A surface that mixes greasy side chains, scattered charges and an exposed strand asks a binder to exclude water in some places and replace its hydrogen bonds in others. This site on (3R)-hydroxymyristoyl-[acyl-carrier-protein] dehydratase poses that problem to a 94-residue minibinder. All structures and binding effects described here are computed, not measured.

Target sequence: MKPVELNRSQPETHQLRLQLDVPATLGWFSGHFPTQSILPGVAQLDWVMAYGLELAPGMRFSAIDSVKFQRPIVPGNKLELNLKWEAQRNVLSFSYTLLTEQGEIPASSGKIKLCP

Starting binder: GIKLKDVEIIDNKILKFKVVSPDPKEVFAEVFYFDFAKQRFFPAGKHMTRTVKGKTTFFEIRITLPKEKGDYRLIIFALYNGDLEAKFSLDFTV

Co-folded model of the target and the binder:
């Protein structure tokens, strides 16, 4: 279950930048939560893996190094996902930024360790 | 950030660990399907239970494991000064 990709750029071979739309129809919102739909943190990690493996093909999820969720992501949000692959350390770094009419607001960031 | 030590699962029902950092406001775990071939997480539904024991660095979380056969990952989350952190993952198969 992936977001809608609106745009992408690859500033460097080890870096990927995506603009994403978060549709309300994502299965990630089912039961999360009945009073207000909020994207689970794991959905954000799943998307980091889905897109991050384009930079690091054949690698596998090994461990969470550091991951922080500072602001909720809800249906209708537009996001920028930035990914950096550091092959020498086997670290996939990411940041999610909310794109709003008032500007950019950091939402989540972290590092995931991958293994062969 | 939060650091975990001495992580242990007892009878596939109880997750125990020690936090070696400032006390979190709340600690909980969630279980997800994990497709190892595709390296993707999927919702597993109904495993949202947490327990914070005392005011010590030791935590005990009672986990209701999925009954359906499959591959899963568990992630430990900690709420800390208004921010949610993810700190540990463990894979298992039912």
């Amino acid at each position: 279950m992936k977001p809608v990709e609106l745009n992408r750029s690859q500033p460097e071979t080890h870096q990927l930048r995506l603009q994403l739309d978060v549709p309300a129809t994502l299965g990630w919102f089912s039961g999360h939560f009945p009073t207000q739909s909020i994207l689970p943190g794991v959905a954000q990690l799943d998307w980091v893996m889905a897109y991050g493996l384009e930079l690091a093909p054949g690698m596998r999820f090994s461990a969470i190094d550091s991951v922080k969720f500072q602001r909720p992501i809800v249906p209708g949000n537009k996001l920028e996902l930035n990914l950096k692959w550091e092959a020498q350390r086997n670290v996939l770094s990411f940041s999610y930024t909310l794109l709003t009419e008032q500007g950019e607001i950091p939402a989540s960031s972290g590092k995931i360790k991958l293994c062969p | 950030g939060i650091k975990l030590k001495d992580v242990e699962i007892i009878d596939n029902k109880i997750l125990k660990f020690k936090v070696v950092s400032p006390d979190p406001k709340e600690v909980f775990a969630e279980v997800f399907y994990f497709d190892f071939a595709k390296q993707r997480f999927f919702p597993a539904g109904k495993h949202m239970t947490r327990t914070v024991k005392g005011k010590t660095t030791f935590f005990e979380i009672r986990i209701t494991l999925p009954k359906e056969k499959g591959d899963y990952r568990l992630i430990i989350f900690a709420l800390y000064n208004g921010d949610l952190e993810a700190k540990f993952s463990l894979d298992f198969t039912v």

At the start, binder Phe32, Phe34, Phe41 and Ile75 cover a patch formed by target Trp28, Val42, Phe61 and Ile64. The binder's ninth strand makes backbone hydrogen bonds with target Val67 and Phe69, and binder Arg40 forms a salt bridge with target Asp46. Each candidate mutates the best design so far, initially this starting binder.

The first candidate changes Ala86 to Leu in the ninth strand, where alanine touches target Val67 and bonds to its backbone. It is predicted to match the starting design. The binder sits differently, with leucine against target Phe69 and Arg71, perhaps trading one set of contacts for a comparable one.

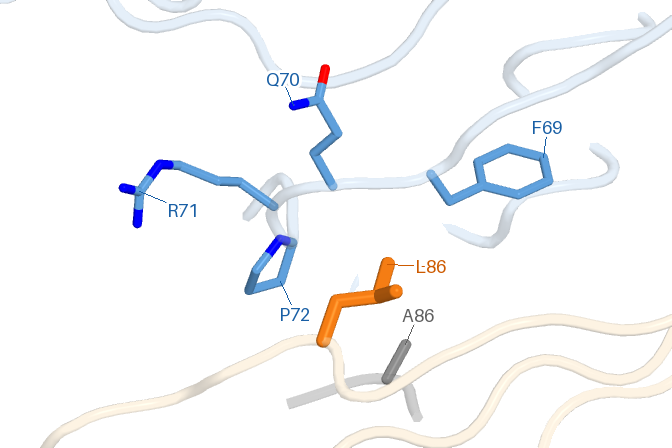
Ala86 to Leu near target Phe69 and Arg71, with the old binder overlaid on the new pose, the old side chain gray, the new one orange and target residues blue. In every panel, a dashed line is a polar contact in that particular model; the text counts only contacts that most of the models share.

Phe32 to Leu and Phe41 to Arg come together. The first ring touches target Trp28 and Val42, the second target Val42, Asp46 and Phe61. The pair is predicted to reduce affinity greatly. No reliable placement emerges, so lost nonpolar burial is only a plausible cause, and neither mutation can be blamed alone.

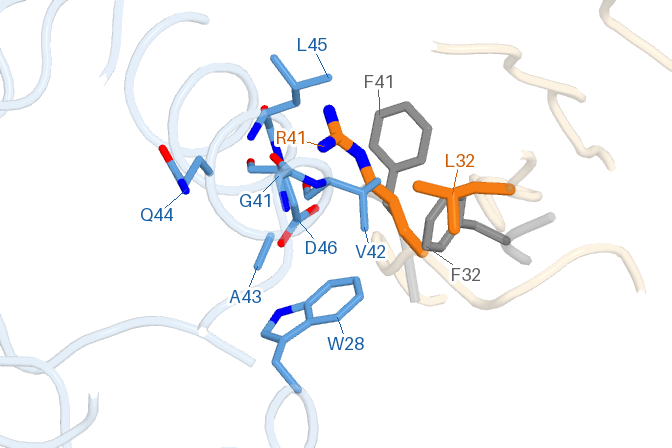
Phe32 to Leu and Phe41 to Arg, overlaid on the earlier pose near target Trp28, Val42 and Asp46.

Ser89 to Tyr enlarges a ninth-strand residue that rests against target Ile64. The mutation is modelled as affinity-neutral. The binder adopts another pose, in which the ring finds no lasting partner.

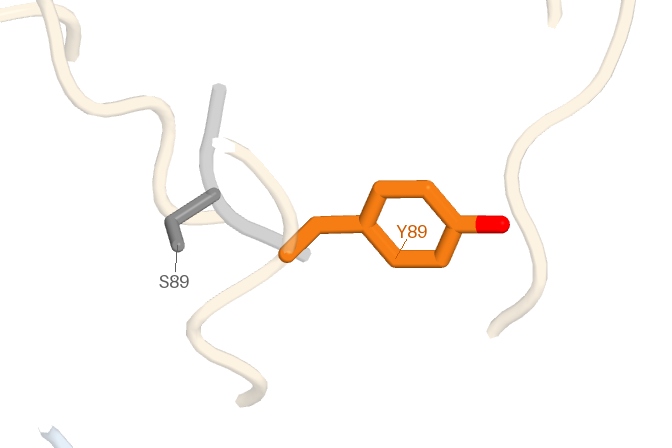
Ser89 to Tyr, with the old binder overlaid on the new pose and no target residue close enough to draw.

Phe77 to Lys and Asp83 to Ile replace a ring touching target Phe69 and a carboxylate paired with target Lys68. This candidate is predicted to underperform the starting design by a wide margin. Its position on the target is uncertain. Putting charge at a nonpolar contact and removing a salt bridge could each contribute.

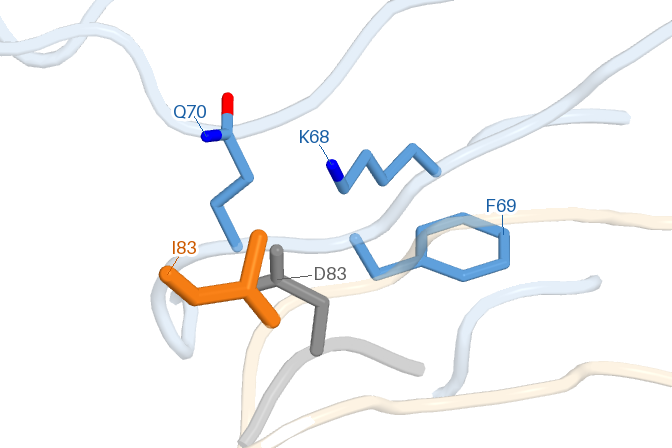
Asp83 to Ile, overlaid on the earlier pose near target Lys68, Phe69 and Gln70.

Pro43 to Phe alters the fifth strand where it meets target Met1 and Trp28. It is expected to preserve affinity. In a changed pose, the ring lies against target Trp28, His32, Pro40 and Val42, a reminder that more contact need not make a better design.

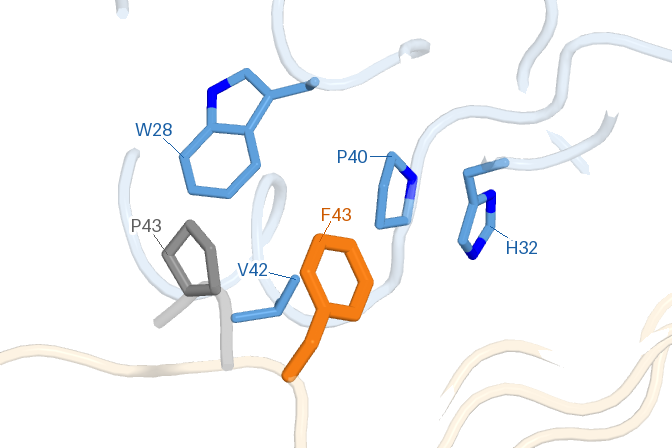
Pro43 to Phe among target Trp28, His32, Pro40 and Val42, with the old binder overlaid on the new pose.

Pro43 to Glu puts a charge in place of that same neighbour of target Met1 and Trp28. The prediction is affinity-neutral. The binder again sits differently, and glutamate only grazes target Val42. Tolerance of such unlike side chains suggests that little depends on this one.

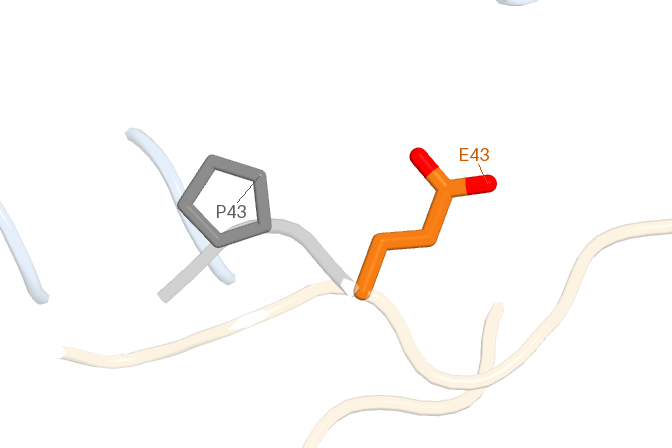
Pro43 to Glu, with the old binder overlaid on the new pose and no target residue within drawing range.

Ser89 to Ala removes the hydroxyl from the residue beside target Ile64. The candidate is predicted to fall far below the starting design. Alanine touches target Phe61, while binder Phe34 and Phe41 lose their packing against it and binder Arg73 loses its hydrogen bond to that residue's backbone. These losses may explain the drop, though it is unclear why alanine is costly where tyrosine is tolerated.

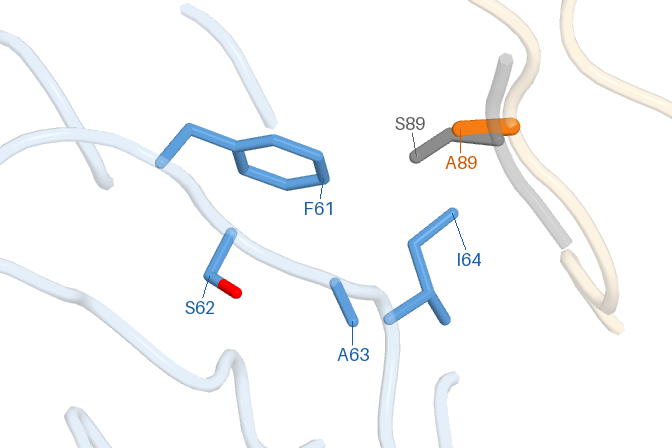
Ser89 to Ala beside the target strand from Phe61 to Ile64.

Glu85 to Leu removes a ninth-strand charge that only brushes target Val67 and Lys68. It is predicted to enhance affinity, and this candidate becomes the best design so far. Leucine makes no persistent contact, but the binder shifts. Its Glu30 now meets target Pro40 and bonds to the backbone of target Gly41, while its Arg73 leaves target Phe61 and its Arg40 leaves target Lys2. The benefit therefore seems indirect.

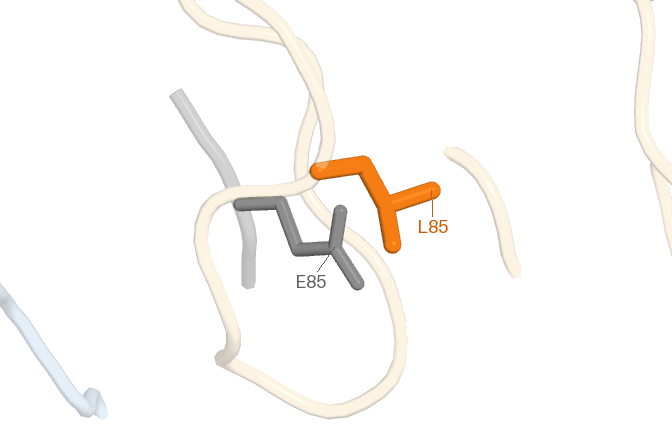
Glu85 to Leu, with the old binder overlaid on the new pose and no target residue near enough to show.

With Leu85 in place, Asn81 to Trp changes a loop residue whose backbone bonds to target Lys68. It is computed to be affinity-neutral. Tryptophan forms no stable contact, which suggests that the original bond is dispensable.

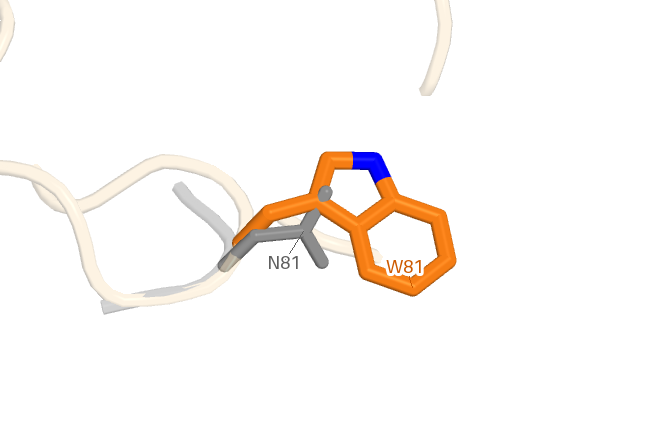
Asn81 to Trp, with no target residue close enough to draw.

Gly82 to Asn and Asp83 to Thr alter a backbone partner of target Phe69 and the salt-bridge partner of target Lys68. Together they are predicted to match the best design so far. Asparagine bonds to the backbone of target Arg71 and touches target Pro72, while threonine skims target Phe69. Either the salt bridge matters little or new contacts offset its loss.

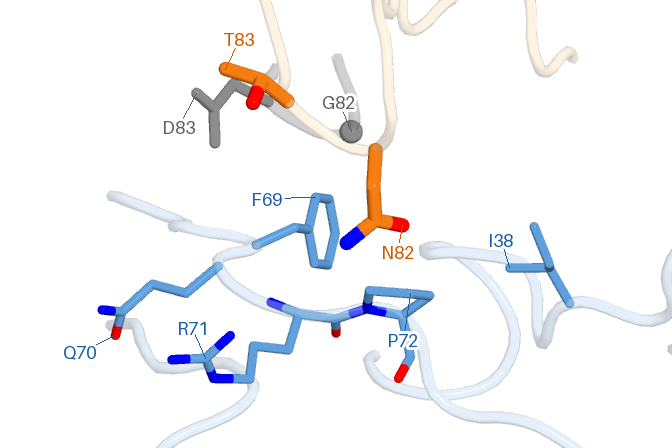
Gly82 to Asn and Asp83 to Thr near target Phe69, Arg71 and Pro72, with the old binder overlaid on the new pose.

Gly82 to Trp adds bulk to the loop residue that bonds to the backbone of target Phe69. It is predicted to preserve affinity. The indole lies against target Ile38, Phe69 and Pro72, but the binder loses packing with target Gly41 and Ala50 elsewhere, possibly cancelling any gain.

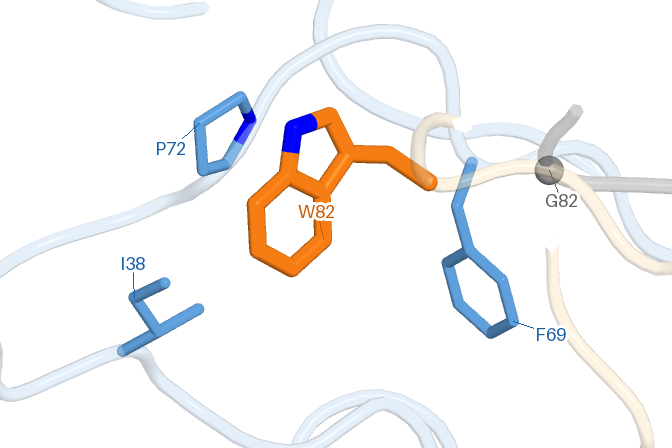
Gly82 to Trp beside target Ile38, Phe69 and Pro72.

Gln39 to His replaces a fifth-strand residue that touches target Leu53 and Arg60 and bonds to the backbone of target Phe61. The modelled effect is affinity-neutral. Histidine keeps the packing without the bond, so that bond appears unnecessary here.

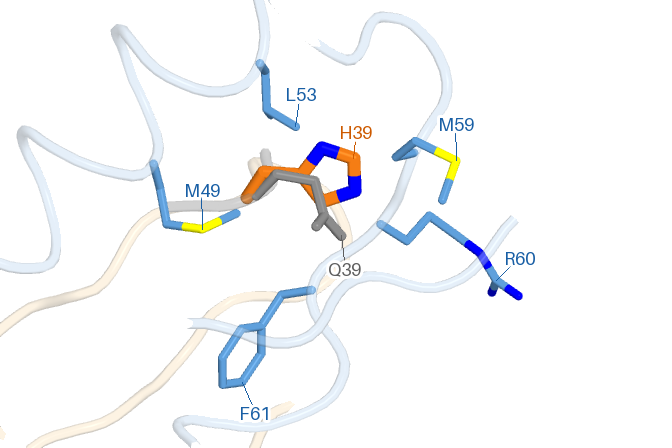
Gln39 to His near target Leu53, Arg60 and Phe61.

Phe41 to Val is paired with Leu79 to Lys. The ring sits among target Val42, Leu45, Asp46, Met49, Phe61 and Ile64, and the leucine touches target Phe69. The pair is predicted to underperform the best design so far severely. Valine retains only target Asp46, whereas lysine still reaches target Phe69. Valine is probably too short to span the target's helix and strand, although the added charge may share the blame.

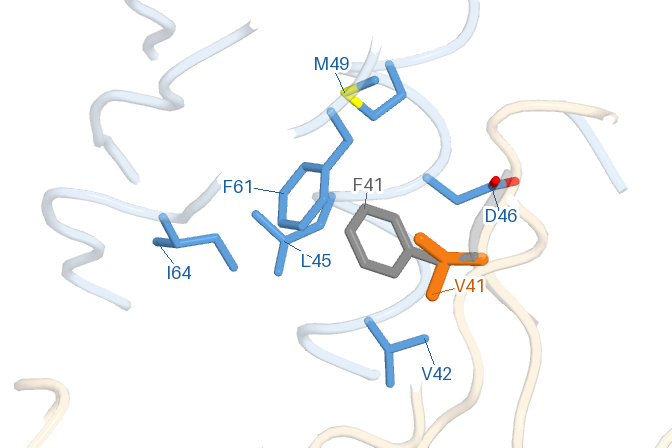
Phe41 to Val among target Val42, Leu45, Asp46, Met49, Phe61 and Ile64.

Phe77 to Leu trims an eighth-strand residue that, in the current pose, touches target Leu45 and Ile64. It is expected to enhance affinity and is carried forward. Leucine stays against target Ile64, binder Phe32 gains target Leu45 and Ile64, and binder Ile75 gains target Phe61. A smaller side chain that remains nonpolar may let its neighbours settle closer.

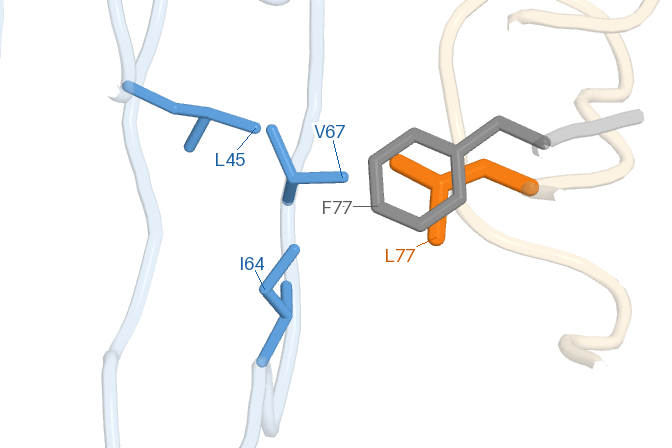
Phe77 to Leu near target Leu45, Ile64 and Val67.

In the binder carrying Leu77 and Leu85, Phe32 to Val removes a fourth-strand ring from target Val42, Leu45 and Ile64. The mutation is predicted to be affinity-neutral. Valine touches only target Val42, which binder Phe41 no longer reaches. Despite its contacts, the ring at binder position 32 seems replaceable in this setting.

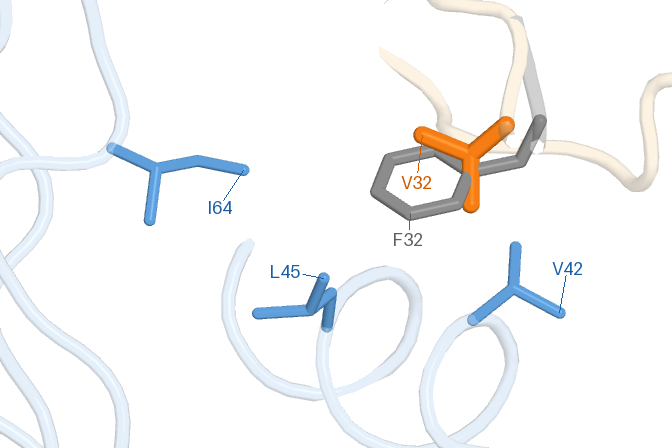
Phe32 to Val near target Val42, Leu45 and Ile64.

Val31 to Ala, in the fourth strand, comes with Leu85 to Glu, which restores the starting residue. Neither outgoing side chain touches the target consistently. The candidate is predicted to outperform the best design so far, and both mutations are kept. The replacements also lack lasting contacts, but binder Glu30 regains target Pro40 and binder Lys46 hydrogen-bonds to target Ser30. A small adjustment of the sheet is possible, but the contacts do not reveal which mutation is responsible.

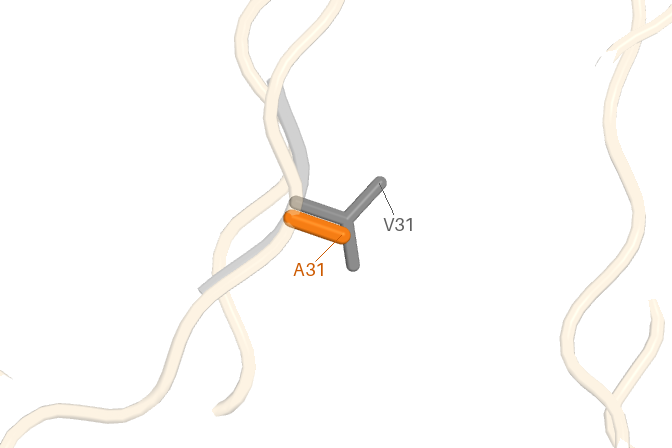
Val31 to Ala, with no target residue near enough to show.

This candidate is the best overall. It differs from the start only by Val31 to Ala and Phe77 to Leu, yet it is predicted to bind far better, through a confidently modelled interface.

Final binder: GIKLKDVEIIDNKILKFKVVSPDPKEVFAEAFYFDFAKQRFFPAGKHMTRTVKGKTTFFEIRITLPKEKGDYRLIILALYNGDLEAKFSLDFTV

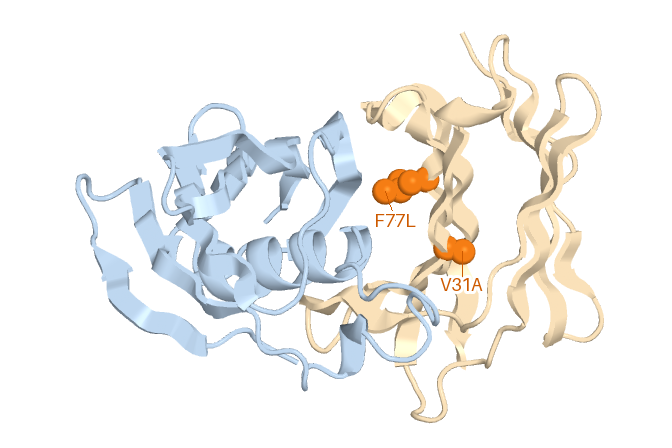
The final complex, with the target pale blue, the binder pale orange and the changed binder side chains, Ala31 and Leu77, as orange spheres.

The predictions favor a nonpolar sheet face over target Val42, Leu45, Met49, Phe61 and Ile64. Binder Phe41 spans this patch, supported by binder Phe32, Phe34, Ile75 and Leu77. A large ring looks preferable at binder position 41, although it is only ever replaced alongside another mutation. Leucine suits binder position 77 better than phenylalanine, and position 32 accepts valine. Polar contacts surround this centre: binder Arg40 pairs with target Asp46, binder Glu30 bonds to the backbone of target Gly41 and Val42, and the backbones of binder Gly82 and Leu84 pair with target Phe69 and Val67.

The predictions disfavor alanine at binder position 89, as well as the paired mutations that bring positive charge to binder position 41, 77 or 79. Extra bulk at binder positions 43, 81, 82, 86 and 89 brings no computed gain, so a close fit at the centre appears to be worth more than added contact around the rim.